# Side-chain swaps in a nanobody against ribosomal protein L22

The target is the archaeal 50S ribosomal protein L22: MALQTEPHQAKAVGKNLRVSWKDSTEIGRFIKGDEVEKAKNKLERVIEKKLPVPMTKFDSGAGHKSGKGPGKYPVKSAEKMLELVEQAESNAENEGLNRNALKIENVVTNQGPSIRTPKRHRGREIKSSHVKLVVEQK

The starting nanobody, numbered sequentially along its chain, is: QVQLVQSGGGLVQAGGSLRLSCAASVRNLYGVVLGWYRQAPGKQRELVADIGLYGSTDYADSGKGRFTISRDNAKNTVYLQMNRLKPEDTAVYYCHALDRRYDEELAWGQGTQVTVSS

Modelled complex:
Amino acid sequence: MALQTEPHQAKAVGKNLRVSWKDSTEIGRFIKGDEVEKAKNKLERVIEKKLPVPMTKFDSGAGHKSGKGPGKYPVKSAEKMLELVEQAESNAENEGLNRNALKIENVVTNQGPSIRTPKRHRGREIKSSHVKLVVEQK
Amino acid sequence: QVQLVQSGGGLVQAGGSLRLSCAASVRNLYGVVLGWYRQAPGKQRELVADIGLYGSTDYADSGKGRFTISRDNAKNTVYLQMNRLKPEDTAVYYCHALDRRYDEELAWGQGTQVTVSS
């Protein structure tokens, strides 16, 4: 088997994406079950800061940081997710599926390796995540 | 190099309708927002409506409920349907392209006069 998807599914995989795993998880939950066209619209609105992504699961319980717009608009993660949706849609079309009947079936996210920058650069962590996005013709 | 070519516009009686069109040379760029601004004599240019590649829209309050923006990605063309026009809608209307990812203005159209007579 060349792919670990059902015959009416297609996927896109992003490895070592330089985006927060937590943000990717929240965005995946946000778009799961949507029609692909609706998911693209929602992600576009997040990127434009017109539609916030709910972050309540990963917000700390100790006082929300009022005015933390970036936590509600994970623009970089939304951009990467949109690219994956576009890739999965293209893969589905190449496999003969009807793009007008595609839905986001599943989004699986995992932490990628964390790499520290050299000490001369104040030792910052470089975040990464792995994302698998599956679309399904329904 | 993005080019925007406008068509439509003209003189119309109050209560009438017009449809503006703008053909863009930009294709399939997510983050690129196409839209319409207008400038009345002696006033600053103001947003009328804009639309993203995947249908994210914004409308200014002045035309909300009367104006509809739409985008045909296969033709790379944006449309502004203006209904129930008022004399206050008289202005030069400009098509505009912006890359929201980098906050980069890409192009303005040449402008088209819309005149609404009472």

All structures and effects described here are unverified predictions from a structural model.

## Valine 33 to tyrosine

The binder with valine 33 to tyrosine should bind the target far less avidly than the starting design. Val33, in CDR1, only grazes the target's Glu48, and with tyrosine there the binder has no reliable placement. A large aromatic ring probably exceeds the available space.

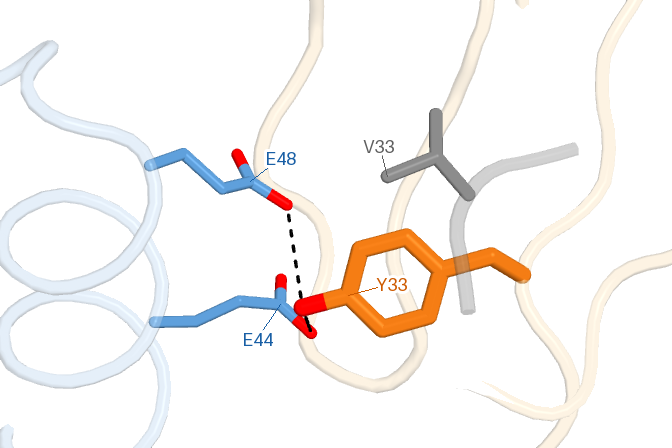
Valine 33 to tyrosine near target Glu44 and Glu48, with the old side chain gray, the new one orange and target residues blue. Throughout, dashed lines are the polar contacts of just the one model drawn; some don't hold up in repeat predictions, and the text doesn't count them.

## Leucine 53 to lysine

With leucine 53 to lysine, predicted binding is greatly diminished. Leu53, in CDR2, forms a backbone hydrogen bond with the target's Glu44, whereas the mutant yields no dependable complex. Lysine could in principle keep a backbone bond, so the contacts leave the loss unexplained.

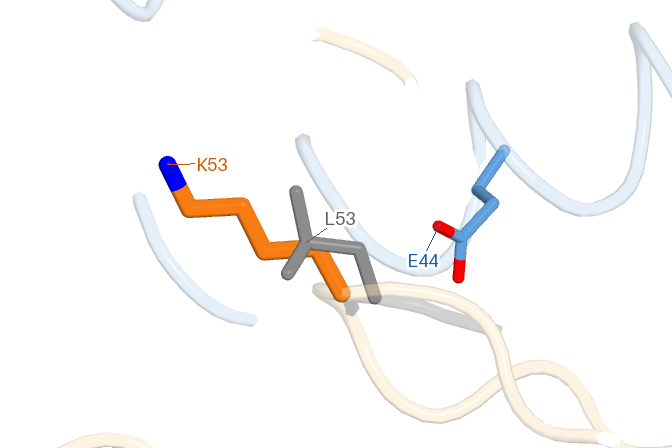
Leucine 53 to lysine beside target Glu44.

## Leucine 53 to tyrosine, arginine 100 to lysine and aspartate 103 to asparagine

Together, these swaps push predicted binding sharply downward. Beforehand, Leu53 bonds to the target's Glu44, Arg100 in CDR3 rests against its Glu48, and Asp103 has no lasting contact. The mutant cannot be placed with confidence, and this result alone does not identify the swap responsible.

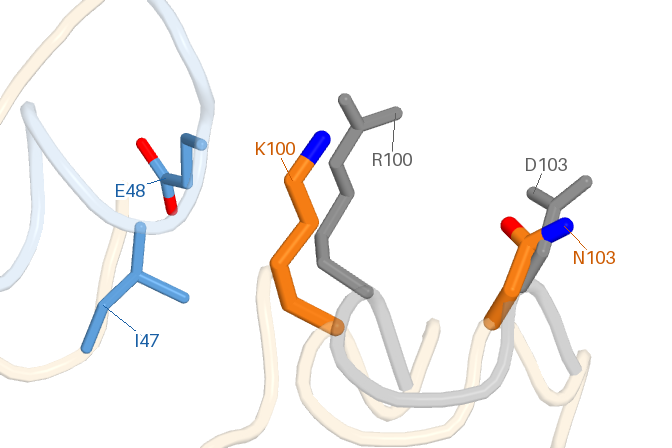
Arginine 100 to lysine and aspartate 103 to asparagine, overlaid on the earlier pose near target Ile47 and Glu48.

## Glycine 52 to aspartate, aspartate 58 to tyrosine and arginine 101 to alanine

This mutant should bind far less avidly than the starting design. Originally, Gly52 brushes the target's Glu44, Asp58 lies against its Lys50, and Arg101 makes no consistent contact. No trustworthy complex emerges after the swaps. Adding an acid near a glutamate and removing one beside a lysine are both plausible costs, though neither is isolated.

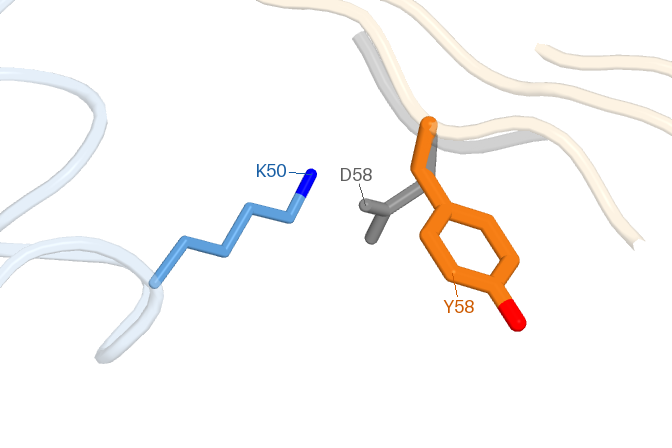
Aspartate 58 to tyrosine, overlaid on the earlier pose beside target Lys50.

## Arginine 100 to lysine

In the presence of arginine 100 to lysine alone, binding appears enhanced in the model. Lysine lies against the target's Glu48 as arginine does, and the binder's Val33 now settles against that glutamate too. The slimmer side chain may allow a closer approach while preserving a complementary positive charge. This mutant becomes the working design.

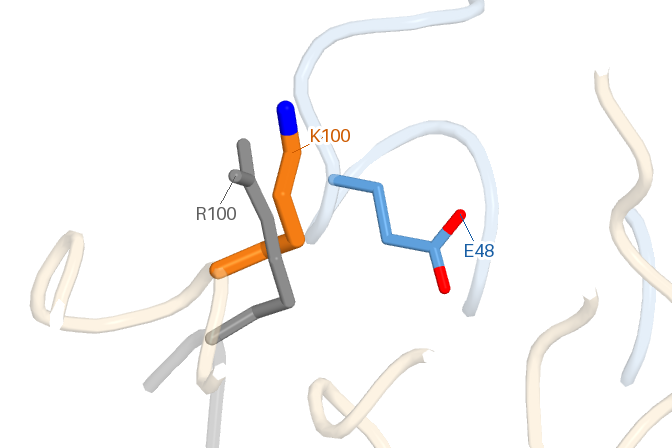
Arginine 100 to lysine beside target Glu48.

## Threonine 57 to aspartate

Threonine 57 to aspartate pushes predicted binding upward. This CDR2 position keeps its backbone hydrogen bond with the target's Arg45. The binder's Ser56 gains a backbone bond with target Lys50, while its Asp58 loses a salt bridge to that lysine. A negative charge plausibly suits this basic patch, and the swap joins Lys100 in the working design.

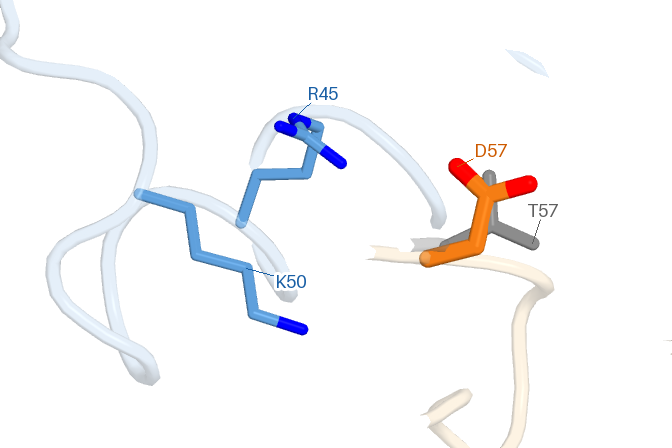
Threonine 57 to aspartate near target Arg45 and Lys50.

## Leucine 53 to tyrosine

The binder with leucine 53 to tyrosine should bind far less avidly than the working design. The backbone bond with the target's Glu44 survives, but the binder's Tyr30, in CDR1, leaves target Ile47, Glu79 and Leu82 to rest against and hydrogen-bond with Glu86. The new ring may crowd Tyr30 off a partly hydrophobic patch. Leucine stays.

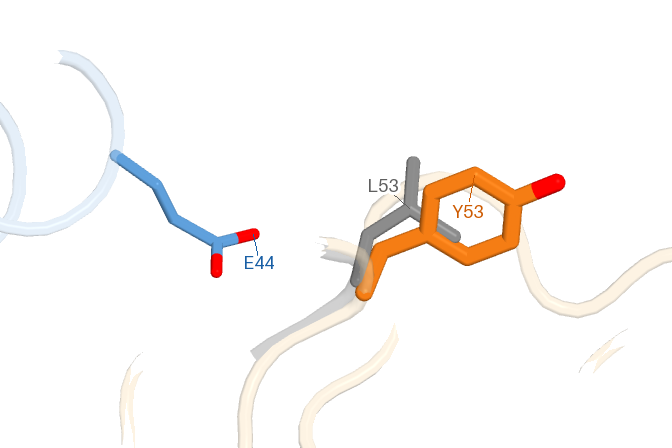
Leucine 53 to tyrosine beside target Glu44.

## Glycine 55 to asparagine

With glycine 55 to asparagine, predicted binding is essentially unaffected. This CDR2 position keeps its backbone bond with the target's Asn41 and exchanges Glu44 for Arg45. The binder's Leu53 and Tyr54 lose their backbone bonds with target Glu44, but its Gly31 gains one, and its Tyr30 switches hydrogen-bonding partner from Glu83 to Glu86. Gains and losses seem to cancel, and the swap is not adopted.

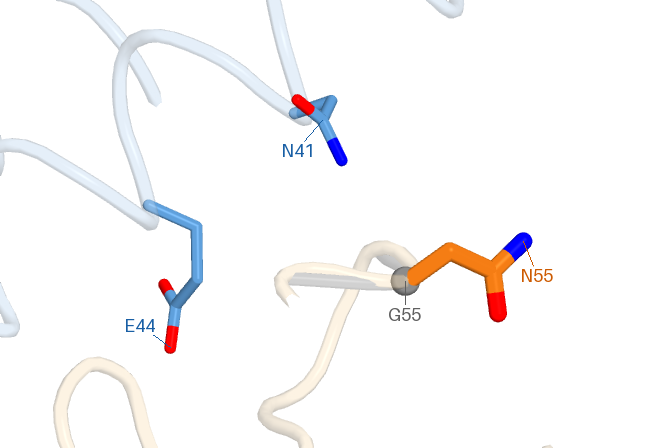
Glycine 55 to asparagine near target Asn41 and Glu44.

## Valine 33 to leucine, tyrosine 54 to serine and aspartate 57 to asparagine

This combination drives predicted binding steeply downward and leaves no credible complex. In the working design, Val33 meets the target's Glu48 and Asp57 bonds with its Arg45. Tyr54, in CDR2, lies against target Lys40, Glu44, Leu82 and Glu86, hydrogen-bonds with Glu86, and makes backbone bonds with Asn41 and Glu44. Serine could hardly span that helical surface, although the other swaps may also contribute.

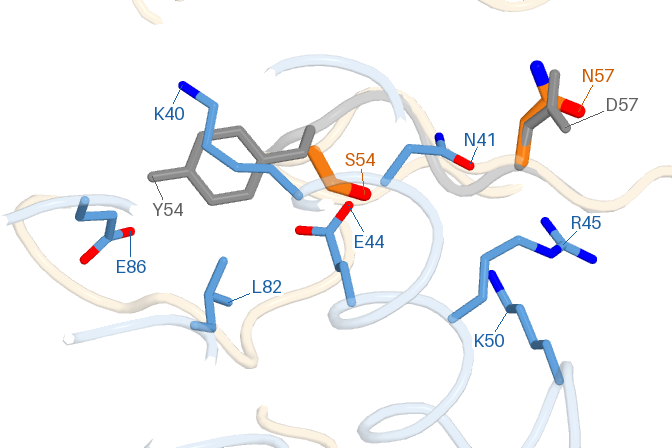
Tyrosine 54 to serine and aspartate 57 to asparagine, overlaid on the earlier pose among target Lys40, Asn41, Glu44, Arg45, Lys50, Leu82 and Glu86.

## Aspartate 57 to asparagine

The binder with only aspartate 57 to asparagine should bind less avidly than the working design. The backbone bond with the target's Arg45 remains, but the one between binder Ser56 and target Lys50 disappears. Asparagine resembles aspartate in shape and, like threonine, is neutral, which suggests that charge gives aspartate its advantage. Asp57 is retained.

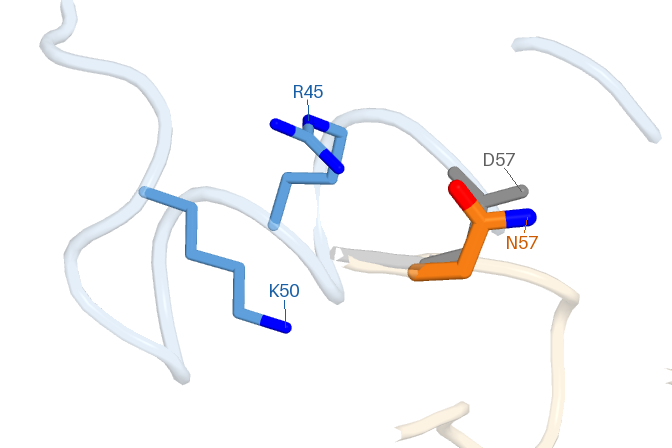
Aspartate 57 to asparagine near target Arg45 and Lys50.

## Glycine 52 to phenylalanine, tyrosine 54 to serine and glycine 55 to lysine

With these CDR2 swaps, binding appears greatly diminished in the model, which finds no convincing placement. Beforehand, Gly52 skims the target's Glu44 and Glu48, Tyr54 reaches from its Lys40 to its Glu86, and Gly55 forms backbone bonds with its Asn41 and Glu44. Added bulk at either glycine or loss of the ring could be responsible.

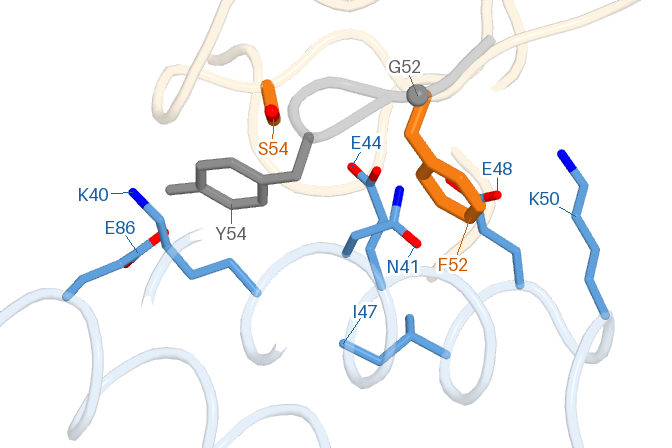
Tyrosine 54 to serine and glycine 52 to phenylalanine, overlaid on the earlier pose among target Lys40, Asn41, Glu44, Ile47, Glu48, Lys50 and Glu86.

## Tyrosine 30 to isoleucine, leucine 53 to tyrosine and glycine 55 to asparagine

Jointly, these swaps push predicted binding upward. Ile30 keeps the contacts of Tyr30 with the target's hydrophobic Ile47 and Leu82 and gives up those with Glu79 and Glu83. Tyr53 preserves the backbone bond with target Glu44, and Asn55 makes backbone bonds with Asn41 and Arg45, the latter replacing Glu44. Elsewhere in the binder, Ser56 moves a hydrogen bond from target Arg45 to Glu44, Asp57 gains a salt bridge with Arg45, and Arg101 gains a backbone bond with Lys49.

Individually, Tyr53 is very costly in the model and Asn55 neutral, so context matters. The smaller Ile30 may make room for the ring at position 53, but it is never tested alone. All three swaps enter the working design.

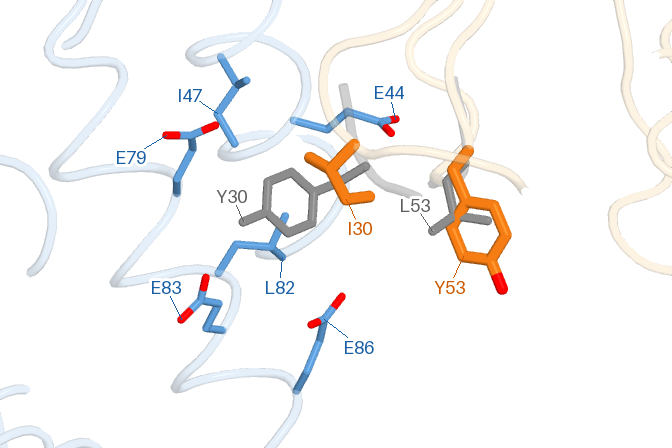
Tyrosine 30 to isoleucine and leucine 53 to tyrosine near target Glu44, Ile47, Glu79, Leu82, Glu83 and Glu86.

## Aspartate 50 to glutamine, tyrosine 54 to glutamine and arginine 101 to tyrosine

This mutant should bind far less avidly than the working design, and its position on the target is uncertain. Before the swaps, binder Asp50, in CDR2, forms a salt bridge with target Lys50, and Tyr54 makes its broad helical contact. Arg101 lies against target Ile47 and Val75, bonds with Lys49 and pairs with Glu79. The replacements remove the charges needed for salt bridges along with the Tyr54 ring, and any of these losses may matter.

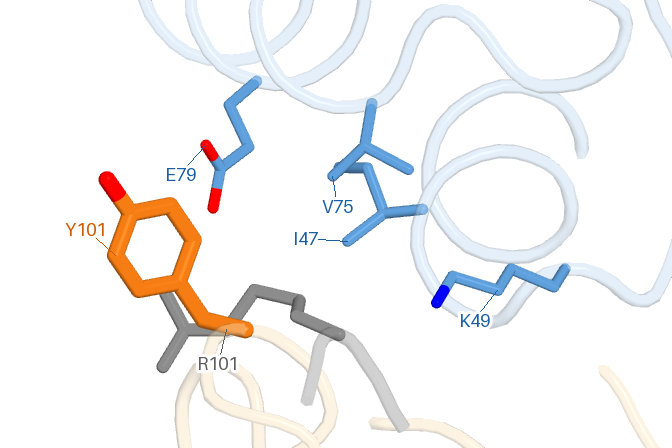
Arginine 101 to tyrosine, overlaid on the earlier pose near target Ile47, Lys49, Val75 and Glu79.

## Glycine 52 to phenylalanine

In the presence of glycine 52 to phenylalanine alone, predicted binding is severely diminished, with no reliable complex. Gly52 makes only glancing contact with the target's Glu44 and Glu48, yet its lack of a side chain may be what lets CDR2 lie close to the helix. Every mutant that replaces it fares poorly, consistent with a tight space.

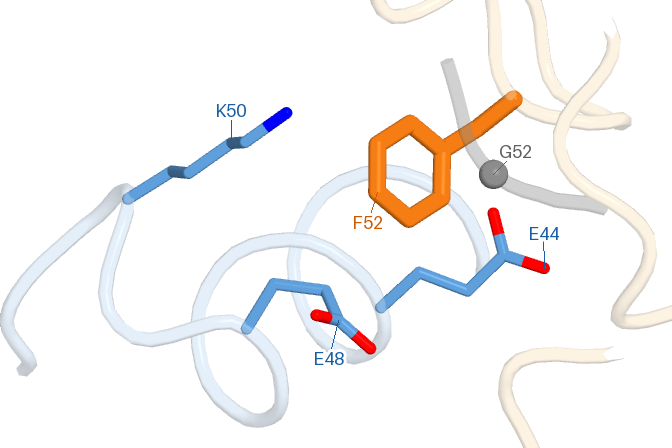
Glycine 52 to phenylalanine near target Glu44, Glu48 and Lys50.

## Aspartate 50 to asparagine, tyrosine 54 to phenylalanine and serine 56 to asparagine

These swaps send predicted binding far downward, and the mutant has no well-defined placement. In the working design, Asp50 pairs with the target's Lys50 and Tyr54 hydrogen-bonds with its Glu86. Ser56 nestles against target Glu44 and Arg45 while bonding with Glu44, Glu48 and Lys50. The swaps look conservative, but they remove a charge and both hydroxyl groups, and their separate costs are unknown.

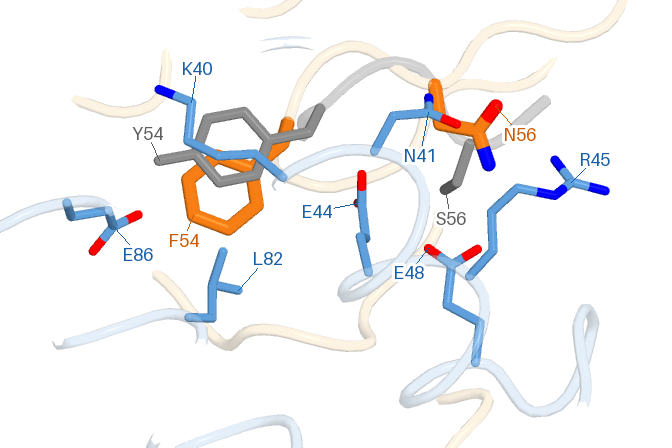
Tyrosine 54 to phenylalanine and serine 56 to asparagine, overlaid on the earlier pose among target Lys40, Asn41, Glu44, Arg45, Glu48, Leu82 and Glu86.

## The resulting design and what the target favors

The best design carries Ile30, Tyr53, Asn55, Asp57 and Lys100. Its interface is modelled with confidence, and it is predicted to bind far more avidly than the starting nanobody.

Its sequence is: QVQLVQSGGGLVQAGGSLRLSCAASVRNLIGVVLGWYRQAPGKQRELVADIGYYNSDDYADSGKGRFTISRDNAKNTVYLQMNRLKPEDTAVYYCHALDKRYDEELAWGQGTQVTVSS

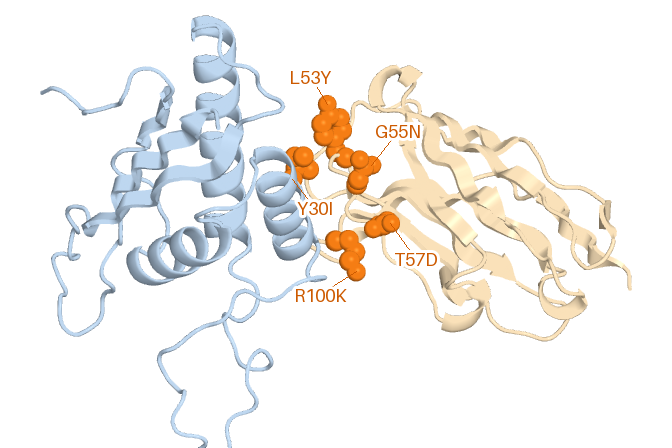
The final complex, with the target pale blue, the binder pale orange and the side chains that differ from the start as orange spheres.

The predictions favor an interface centered on CDR2, with binder residues 53 to 57 making backbone hydrogen bonds along the target helix bearing Asn41, Glu44 and Arg45. Tyr54 supplies a broad ring and a hydrogen bond to target Glu86, and Ser56 a small hydroxyl side chain beside Glu44 and Glu48. Both seem worth keeping, although neither is changed alone.

Complementary charges surround this core. The binder's Asp57 faces target Arg45, and its Asp50 and Asp58 face Lys50. In CDR3, lysine is preferred to arginine at position 100, beside target Glu48, while Arg101 reaches Glu79. In CDR1, a compact hydrophobic residue at position 30 covers target Ile47 and Leu82, and Val33 fits against Glu48.

The predictions argue against aromatic bulk at binder positions 33 and 52, lysine at 53 and a neutral side chain at 57. They favor Tyr53 only in the company of Ile30 and Asn55, and disfavor it in a binder that retains Tyr30 and Gly55.